The target is an AraC family transcriptional regulator from Pseudoalteromonas.

Target sequence: MNKLSIRYYSQDIKRHQHNYHQLVLPLHGEIHITLNNEFKTTVSTGSCIVIEQNVVHAFTADEAARFIVADLDSLPDNLINLFCPKISIDNRLLSYLQFIEQQMLLASDETLTHSTFDLFYLLLCEQENHSNVDKRIDTVITTVKQNLAYPYTLKELANIACLSVTQFKAVFKKNTTMSALQYLTMLRMQHARALLTHSDLPIALVGERIGYNDASAFSRRFNLYFGQPPKAFSKQ

Starting minibinder: MKKSKKTIGGWKVTITISKKEKSVEISFLAKKDGKIVEVLARVAGDDIDIFALGPDVDTTALVKEAAKLAEELAKELK

The predicted pose of the binder on its target:
Amino acid sequence: MNKLSIRYYSQDIKRHQHNYHQLVLPLHGEIHITLNNEFKTTVSTGSCIVIEQNVVHAFTADEAARFIVADLDSLPDNLINLFCPKISIDNRLLSYLQFIEQQMLLASDETLTHSTFDLFYLLLCEQENHSNVDKRIDTVITTVKQNLAYPYTLKELANIACLSVTQFKAVFKKNTTMSALQYLTMLRMQHARALLTHSDLPIALVGERIGYNDASAFSRRFNLYFGQPPKAFSKQ
Amino acid sequence: MKKSKKTIGGWKVTITISKKEKSVEISFLAKKDGKIVEVLARVAGDDIDIFALGPDVDTTALVKEAAKLAEELAKELK
Repeated sequence: MNKLSIRYYSQDIKRHQHNYHQLVLPLHGEIHITLNNEFKTTVSTGSCIVIEQNVVHAFTADEAARFIVADLDSLPDNLINLFCPKISIDNRLLSYLQFIEQQMLLASDETLTHSTFDLFYLLLCEQENHSNVDKRIDTVITTVKQNLAYPYTLKELANIACLSVTQFKAVFKKNTTMSALQYLTMLRMQHARALLTHSDLPIALVGERIGYNDASAFSRRFNLYFGQPPKAFSKQ
Repeated sequence: MKKSKKTIGGWKVTITISKKEKSVEISFLAKKDGKIVEVLARVAGDDIDIFALGPDVDTTALVKEAAKLAEELAKELK
């Protein structure tokens, strides 16, 4: 579904999800957004929130807020796999959003509506950075995701980023607000939950798949991270 | 693997030191007022990485003590 719409309100939007991608682009006021009950942020003019398909989201808007909602069948490549779903938009796109608002106040034929969407999409493709994350840190995260069980050291991760260990620790923390060990633990725990939910693997094998050879250590850290033991998520 | 127990900042802490292939892992499993947290530190050569896991409570004393132990172990491994 490739569609632009304007929303005008200050009321809460309850938790929901849908099978298409959605962008929220404020024209005026502030919008408070929660994604997956984990990521909370405020977006205002000059920024955009990218909501991938099937992401549970809820938002509220300040009084008299106005914003454009873009429903997309596919995200442009520069907006796929964002570390942070909140992005800045450039002045050209911002000016075009103002044009889109004026266009929607007028009756338009289907050709003009389609052309308006196509230019919007092309301008999205040209946004500078699809993430606030440093490219060197993004490379590290991508590498770690491909092999979560590997016992990475800080020296190895820093080398992937082409940084000293001291520089790597500072840059990684600045970009992610976490240490590398904390971030790796998060990725491992999230992957373990997916395995427990969608497979019949024994809990010990799930732990091994994410780098835990000690099943009791795995179960304890899983419980501390999610508030529930692995058994609560297991089909077994 | 070596275990010990200690009280740190009102927390009852079980300290576990585990040698791994490339590193030494330190766990401070701590209990206070019905809450449980774990401070993890990993030492590989001179490199120390540390964080706390569990409910959002003040773990400053635990992190400080875990960092001291990690630094001592890093010196001993030289």

All structures and effects of mutations described here were inferred by computational prediction, not measured.

## Variant 1

Lys22Tyr/Arg42Glu replaced two basic binder residues. Lys22, in a loop, had touched target Tyr150, Thr153 and Glu156, while Arg42, on strand 4, had hydrogen-bonded to the target's Tyr152 backbone and rested against Leu181. In silico, the pair lowered affinity. No reliable pose emerged. Losing the salt bridge to Glu156 may have contributed, but the two mutations could not be separated.

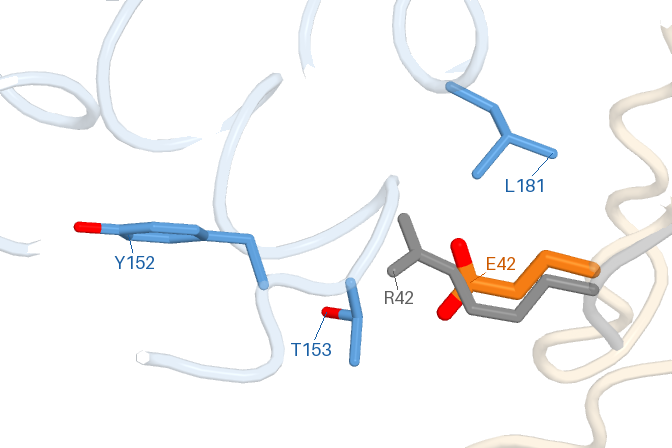
Arg42Glu near target Tyr152, Thr153 and Leu181, with the old side chain gray, the new one orange and target residues blue. Throughout, dashed lines are the polar contacts of just the one model drawn; the description keeps to bonds found in a majority of the models.

## Variant 2

Glu38Arg/Arg42Leu altered binder strand 4, where Glu38 had formed salt bridges with target Arg220 and Arg221, and Arg42 had contacted Tyr152 and Leu181. In predicted binding, the baseline held a large advantage. The variant's placement was uncertain. An arginine facing two target arginines would plausibly turn attraction into repulsion.

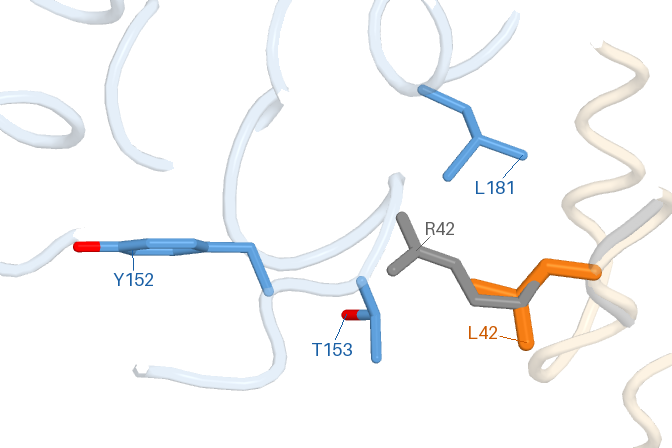
Arg42Leu near target Tyr152 and Leu181, with the variant laid onto the earlier pose.

## Variant 3

Asp47Leu/Phe51Ala changed binder strand 5. Asp47 had lain against target Leu154 and Val165, and Phe51 against Leu181, Gln182 and Thr185. Once both were in the sequence, predicted affinity was about unchanged, and the baseline stayed. Leu47 added contact with target Lys155, while Ala51 no longer reached Thr185. New backbone hydrogen bonds to target Ser179 and Gln182 may have compensated for the missing ring.

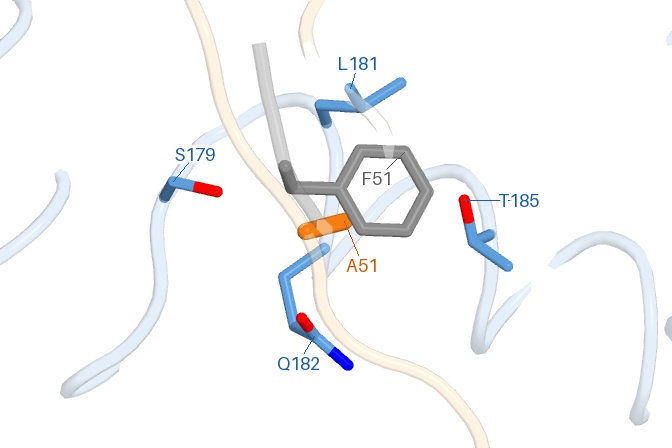
Phe51Ala beside target Leu181, Gln182 and Thr185.

## Variant 4

Ser27Trp/Arg42Tyr introduced two aromatic rings into the binder. Ser27, on strand 3, had only grazed target Arg220 and Arg221, and Arg42 had touched Tyr152 and Leu181. After these mutations, the binder showed a large predicted loss in affinity. No dependable complex was obtained. Tryptophan may have been too bulky beside the target's arginines, though it was not tested alone.

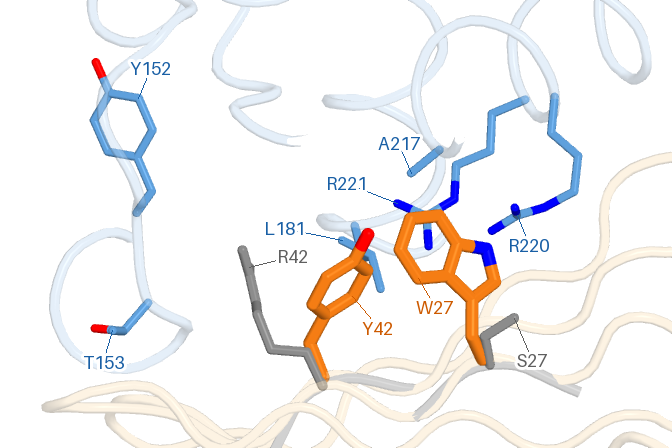
Ser27Trp/Arg42Tyr near target Tyr152, Leu181, Arg220 and Arg221, with the variant laid onto the earlier pose.

## Variant 5

Glu38Arg/Ile48Ala changed the binder's partner for target Arg220 and Arg221, along with a strand 5 residue whose backbone had hydrogen-bonded to target Lys169. With this pair, the binder was expected to bind far less avidly. Its position was unresolved. Alanine can still make backbone hydrogen bonds, so the charge reversal seemed the likelier cause.

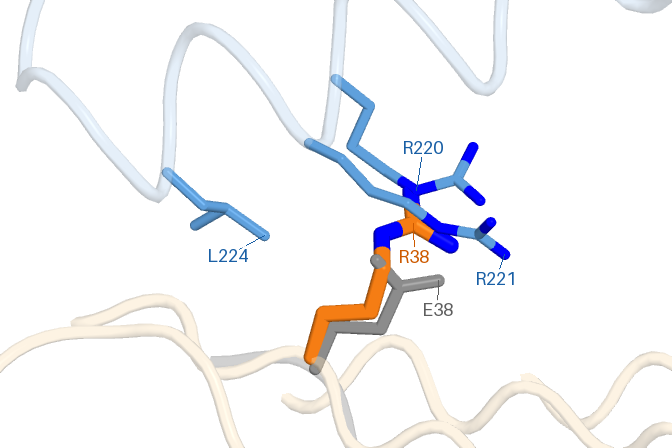
Glu38Arg facing target Arg220, Arg221 and Leu224, with the variant laid onto the earlier pose.

## Variant 6

Glu38Ala/Asp49Arg replaced two binder acids. Glu38 had paired with the target's arginines. Asp49, on strand 5, had nestled against target Leu154 and Leu181, hydrogen-bonding to Ser179 and the Leu181 backbone. In silico, affinity fell sharply, and no convincing pose remained. Alanine cannot form salt bridges, and arginine cannot accept hydrogen bonds as a carboxylate does, so both sites probably suffered.

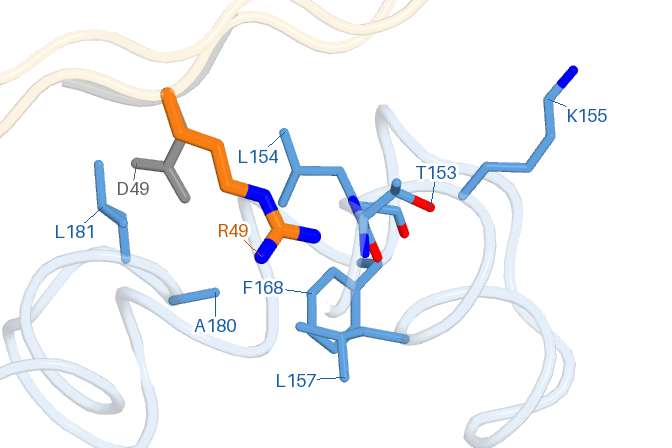
Asp49Arg near target Leu154, Ala180 and Leu181, with the variant laid onto the earlier pose.

## Variant 7

Ala44Glu/Asp49Glu lengthened two binder side chains. Ala44, on strand 4, had touched only target Thr153, while Asp49 had engaged Leu154, Ser179 and Leu181. In predicted binding, the advantage went to the variant, which became the baseline.

Glu44 hydrogen-bonded to the backbone of target Leu154 and Lys155, and Glu49 to that of Ala180 and Leu181. Both target sites begin helices, where exposed backbone NH groups welcome a carboxylate. Such helix capping could explain the gain, although neither mutation was isolated.

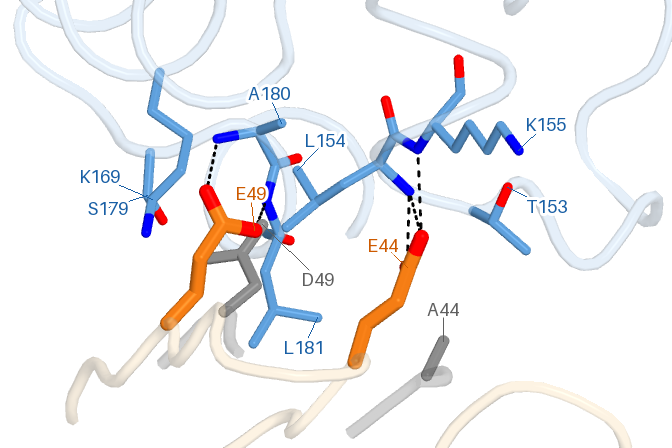
Ala44Glu/Asp49Glu beside target Leu154, Lys155, Ala180 and Leu181.

## Variant 8

Glu38Ala/Glu49Pro replaced the binder's Glu38, now touching target Arg221 and Leu224, and Glu49, which had bonded to the target's Ala180 and Leu181 backbone. Once these mutations were in, predicted affinity was much lower. The binder could not be placed reliably. Both carboxylates were gone, and proline may also have distorted strand 5.

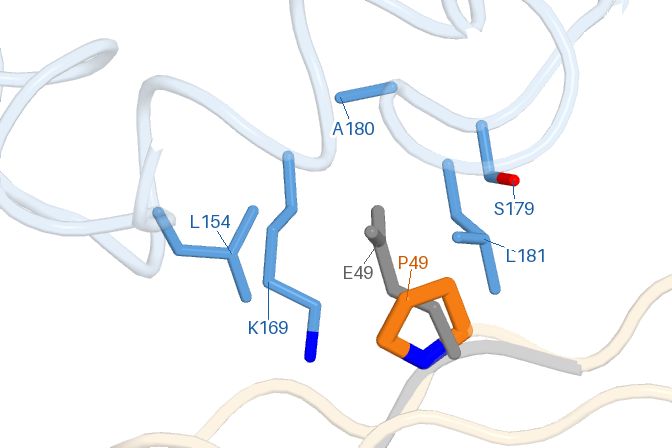
Glu49Pro near target Ser179, Ala180 and Leu181, with the variant laid onto the earlier pose.

## Variant 9

Leu53Met/Gly54Met altered the end of binder strand 5 and the following loop. Leu53 had leaned on target Arg221 and Tyr225, while Gly54 had just brushed Leu224. After the change, the binder showed a steep drop in computed affinity. No trustworthy pose was available to explain it. Methionine may have fitted less snugly than branched leucine, or restricted a loop that needed glycine's freedom.

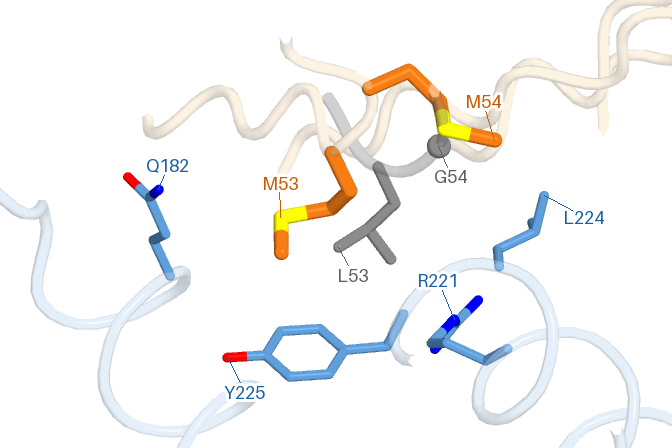
Leu53Met/Gly54Met near target Arg221, Leu224 and Tyr225, with the variant laid onto the earlier pose.

## Variant 10

Ile36Thr/Val63Glu made two binder positions more polar. Ile36, on strand 4, had rested on target Leu224, whereas Val63, in the helix, had no lasting target contact. With both mutations, the binder was predicted to bind more avidly, and this became the baseline. Thr36 still touched Leu224, and Glu63 stayed off the interface. The contacts did not explain the gain.

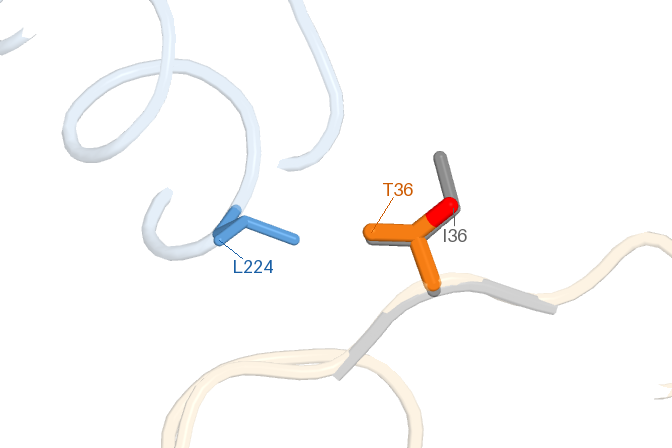
Ile36Thr beside target Leu224.

## Variant 11

Glu44Asp/Lys64Glu shortened the binder acid that had touched target Thr153 and bonded to the Leu154 and Lys155 backbone, and reversed a helix charge away from the interface. In silico, the pair reduced affinity. Asp44 kept the hydrogen bond to Leu154 but lost the one to Lys155. Its shorter reach may have mattered in this setting, as may the added negative charge.

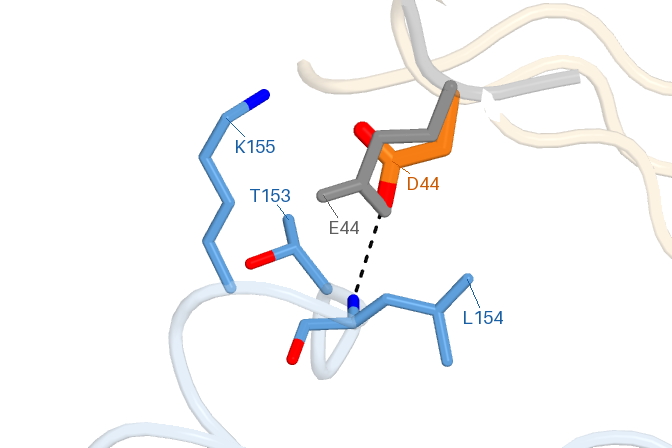
Glu44Asp beside target Thr153, Leu154 and Lys155.

## Variant 12

Leu40Met/Glu44Gly changed two residues on binder strand 4. Leu40 had lain against target Arg221, and Glu44 had capped the target helix at Leu154 and Lys155. The predicted binding comparison strongly favored the baseline. Met40 still touched Arg221, but Gly44 made no persistent contact. Removing that side chain was the likelier cause, and glycine may also have loosened the strand.

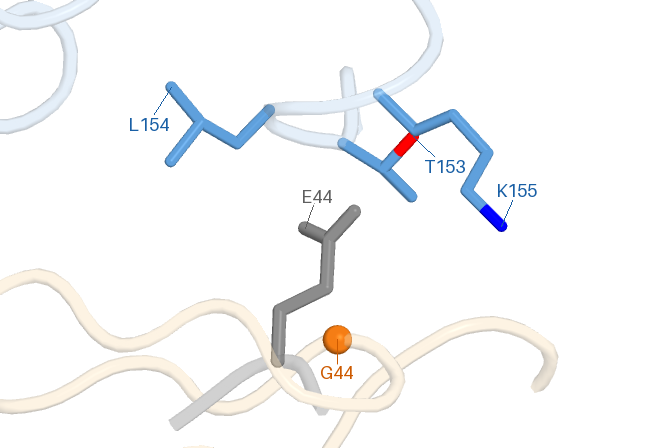
Glu44Gly beside target Thr153, Leu154 and Lys155.

## Variant 13

Glu44Asp/Ala67Leu shortened the same capping residue and enlarged a binder helix residue that had no stable target contact. Once both were present, computed affinity was lower. Asp44 again bonded to target Leu154 but not Lys155, and Leu67 remained off the interface. Two similar results suggested that aspartate served less well than glutamate in this baseline.

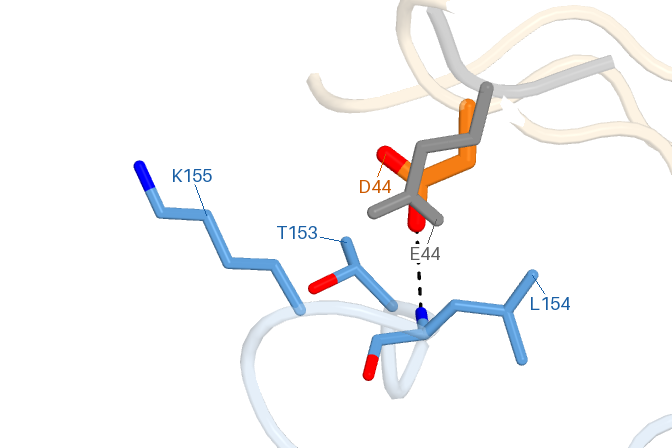
Glu44Asp near target Thr153, Leu154 and Lys155.

## Variant 14

Arg42Tyr/Glu44Asp changed neighbors on binder strand 4. Arg42 had contacted target Tyr152 and Leu181, and Glu44 had contacted Thr153, Leu154 and Lys155. After these mutations, the binder showed a predicted gain in affinity and became the baseline.

Tyr42 lay against Leu181 and Asp44 against Thr153, both without the earlier backbone hydrogen bonds. The binder's Lys22 gained contacts with target Tyr150, Pro151 and Thr153. Since Glu44Asp had fared worse with other partners, the ring's fit against leucine may have made the difference. Yet Arg42Tyr had fared poorly alongside Ser27Trp, so context evidently mattered.

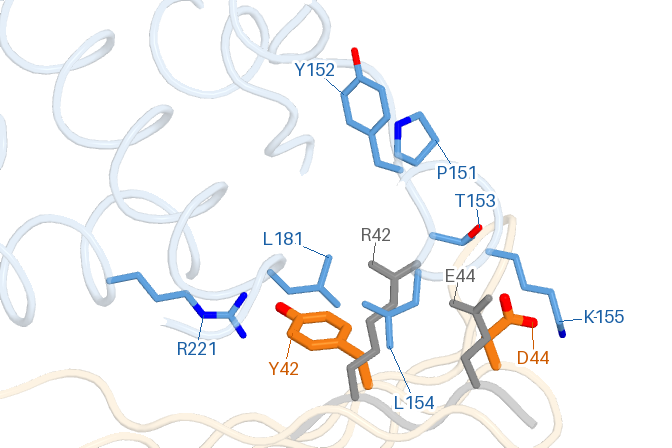
Arg42Tyr/Glu44Asp near target Pro151, Thr153, Lys155 and Leu181.

## Variant 15

Phe28Leu/Glu49Asp changed a residue on binder strand 3 with no consistent target contact and restored the original acid at position 49. Glu49 had bonded to target Ser179 and the Ala180 and Leu181 backbone. With this pair, the binder was expected to bind more avidly, and the variant was carried forward.

Asp49 kept the bonds to Ser179 and Leu181 but lost the one to Ala180, while Leu28 stayed off the interface. The contacts offered no clear explanation, though a shorter acid has less flexibility to lose on binding.

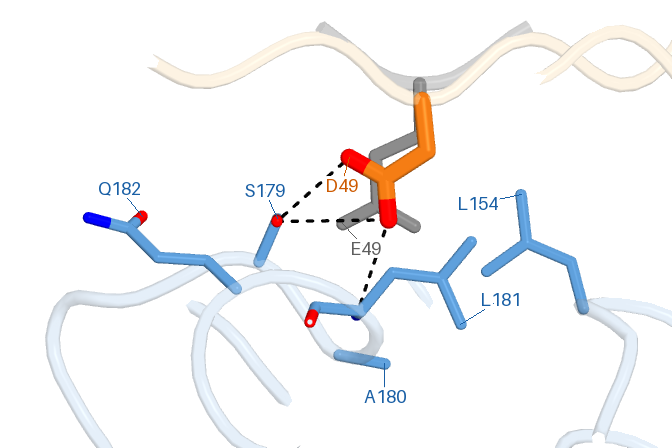
Glu49Asp beside target Leu154, Ser179, Ala180 and Leu181.

## Variant 16

Ile48Gln/Gly54Met replaced the binder's Ile48, whose backbone had bonded to target Lys169, and Gly54, which had skimmed Leu224. In silico, the pair weakened binding. Gln48 preserved the backbone bond and Met54 reached target Tyr225, so the contacts did not account for the loss. The cost may have lain within the binder, in a less stable strand or a strained loop.

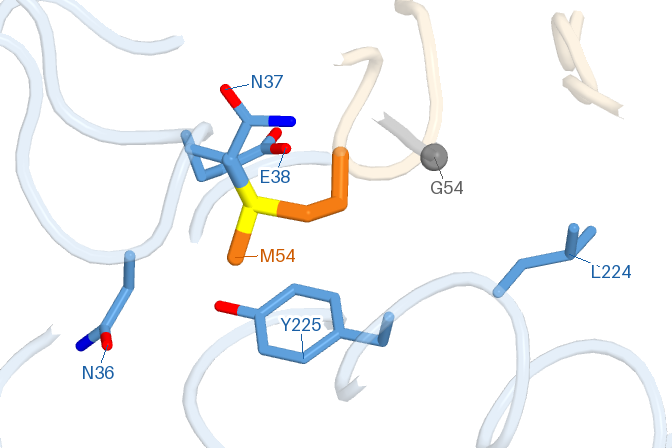
Gly54Met near target Leu224 and Tyr225, with the old binder laid onto the new pose.

## Variant 17

Glu21Asp/Glu38Leu changed a binder loop residue that had scarcely touched target Pro151, and the acid paired with target Arg220 and Arg221. In predicted binding, the baseline won by a wide margin. Asp21 remained marginal. Leu38 lay against Arg221 and Leu224 but could form no salt bridges, and the hydrogen bonds to target Lys169 and Leu181 also disappeared. Hydrophobic contact apparently could not replace charge pairing here.

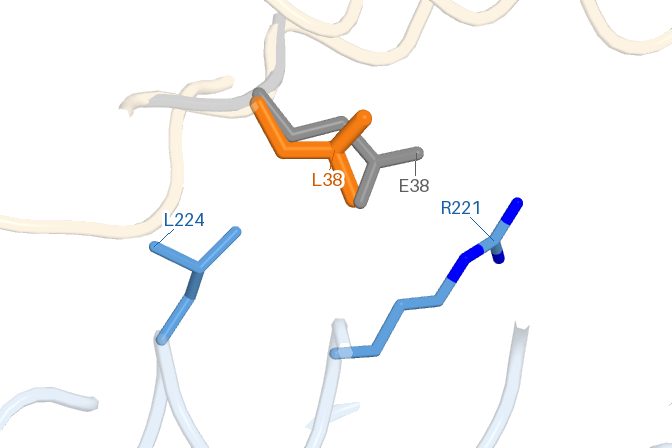
Glu38Leu beside target Arg221 and Leu224, with the old binder laid onto the new pose.

## Variant 18

Glu25Leu/Ile48Leu replaced the binder's Glu25, which had formed a salt bridge from strand 3 to target Arg221, and Ile48, the backbone partner of target Lys169. Once both were in the sequence, predicted affinity was far lower, with no credible pose. Losing the acid seemed the likelier cause, although even the conservative change at position 48 could not be ruled out.

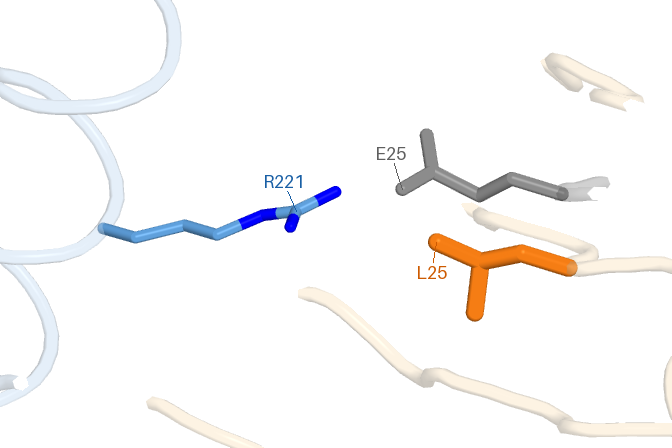
Glu25Leu beside target Arg221.

## What the predictions favor

The best design was variant 15, predicted to bind far better than the starting binder and with a confidently modelled interface. It carried Phe28Leu/Ile36Thr/Arg42Tyr/Ala44Asp/Val63Glu.

Final sequence: MKKSKKTIGGWKVTITISKKEKSVEISLLAKKDGKTVEVLAYVDGDDIDIFALGPDVDTTALEKEAAKLAEELAKELK

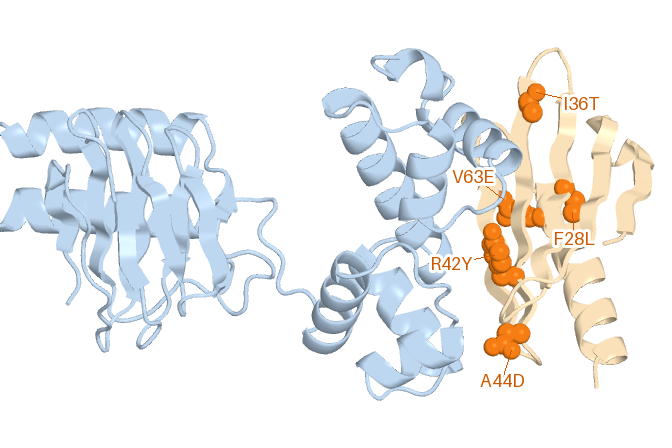
The final complex, with the target pale blue, the binder pale orange and side chains that differ from the start as orange spheres.

The predictions favored a binder sheet presenting acids to two target regions. At target Arg220 and Arg221, every variant lacking binder Glu38 fared far worse, as did the one lacking Glu25. Near target Ser179 and Leu181, binder position 49 suited either aspartate or glutamate. Position 44 also suited an acid, with the preferred length depending on context. In the final model, binder Asp44 and Asp47 both formed salt bridges with target Lys155.

Around these acids, binder Tyr42 and Phe51 covered target Leu181, Leu29 and Leu40 lay along the arginines, Thr36 and Leu53 met Leu224, and Lys22 paired with Glu156. Positions 47 and 51 tolerated a joint change to leucine and alanine.

Because mutations always came in pairs, individual effects remained inferences. With that caveat, the predictions favored keeping binder Ile48, Leu53 and Gly54, and avoiding tryptophan at 27, glycine at 44, arginine or proline at 49 and, above all, loss of the acids facing the target's arginines.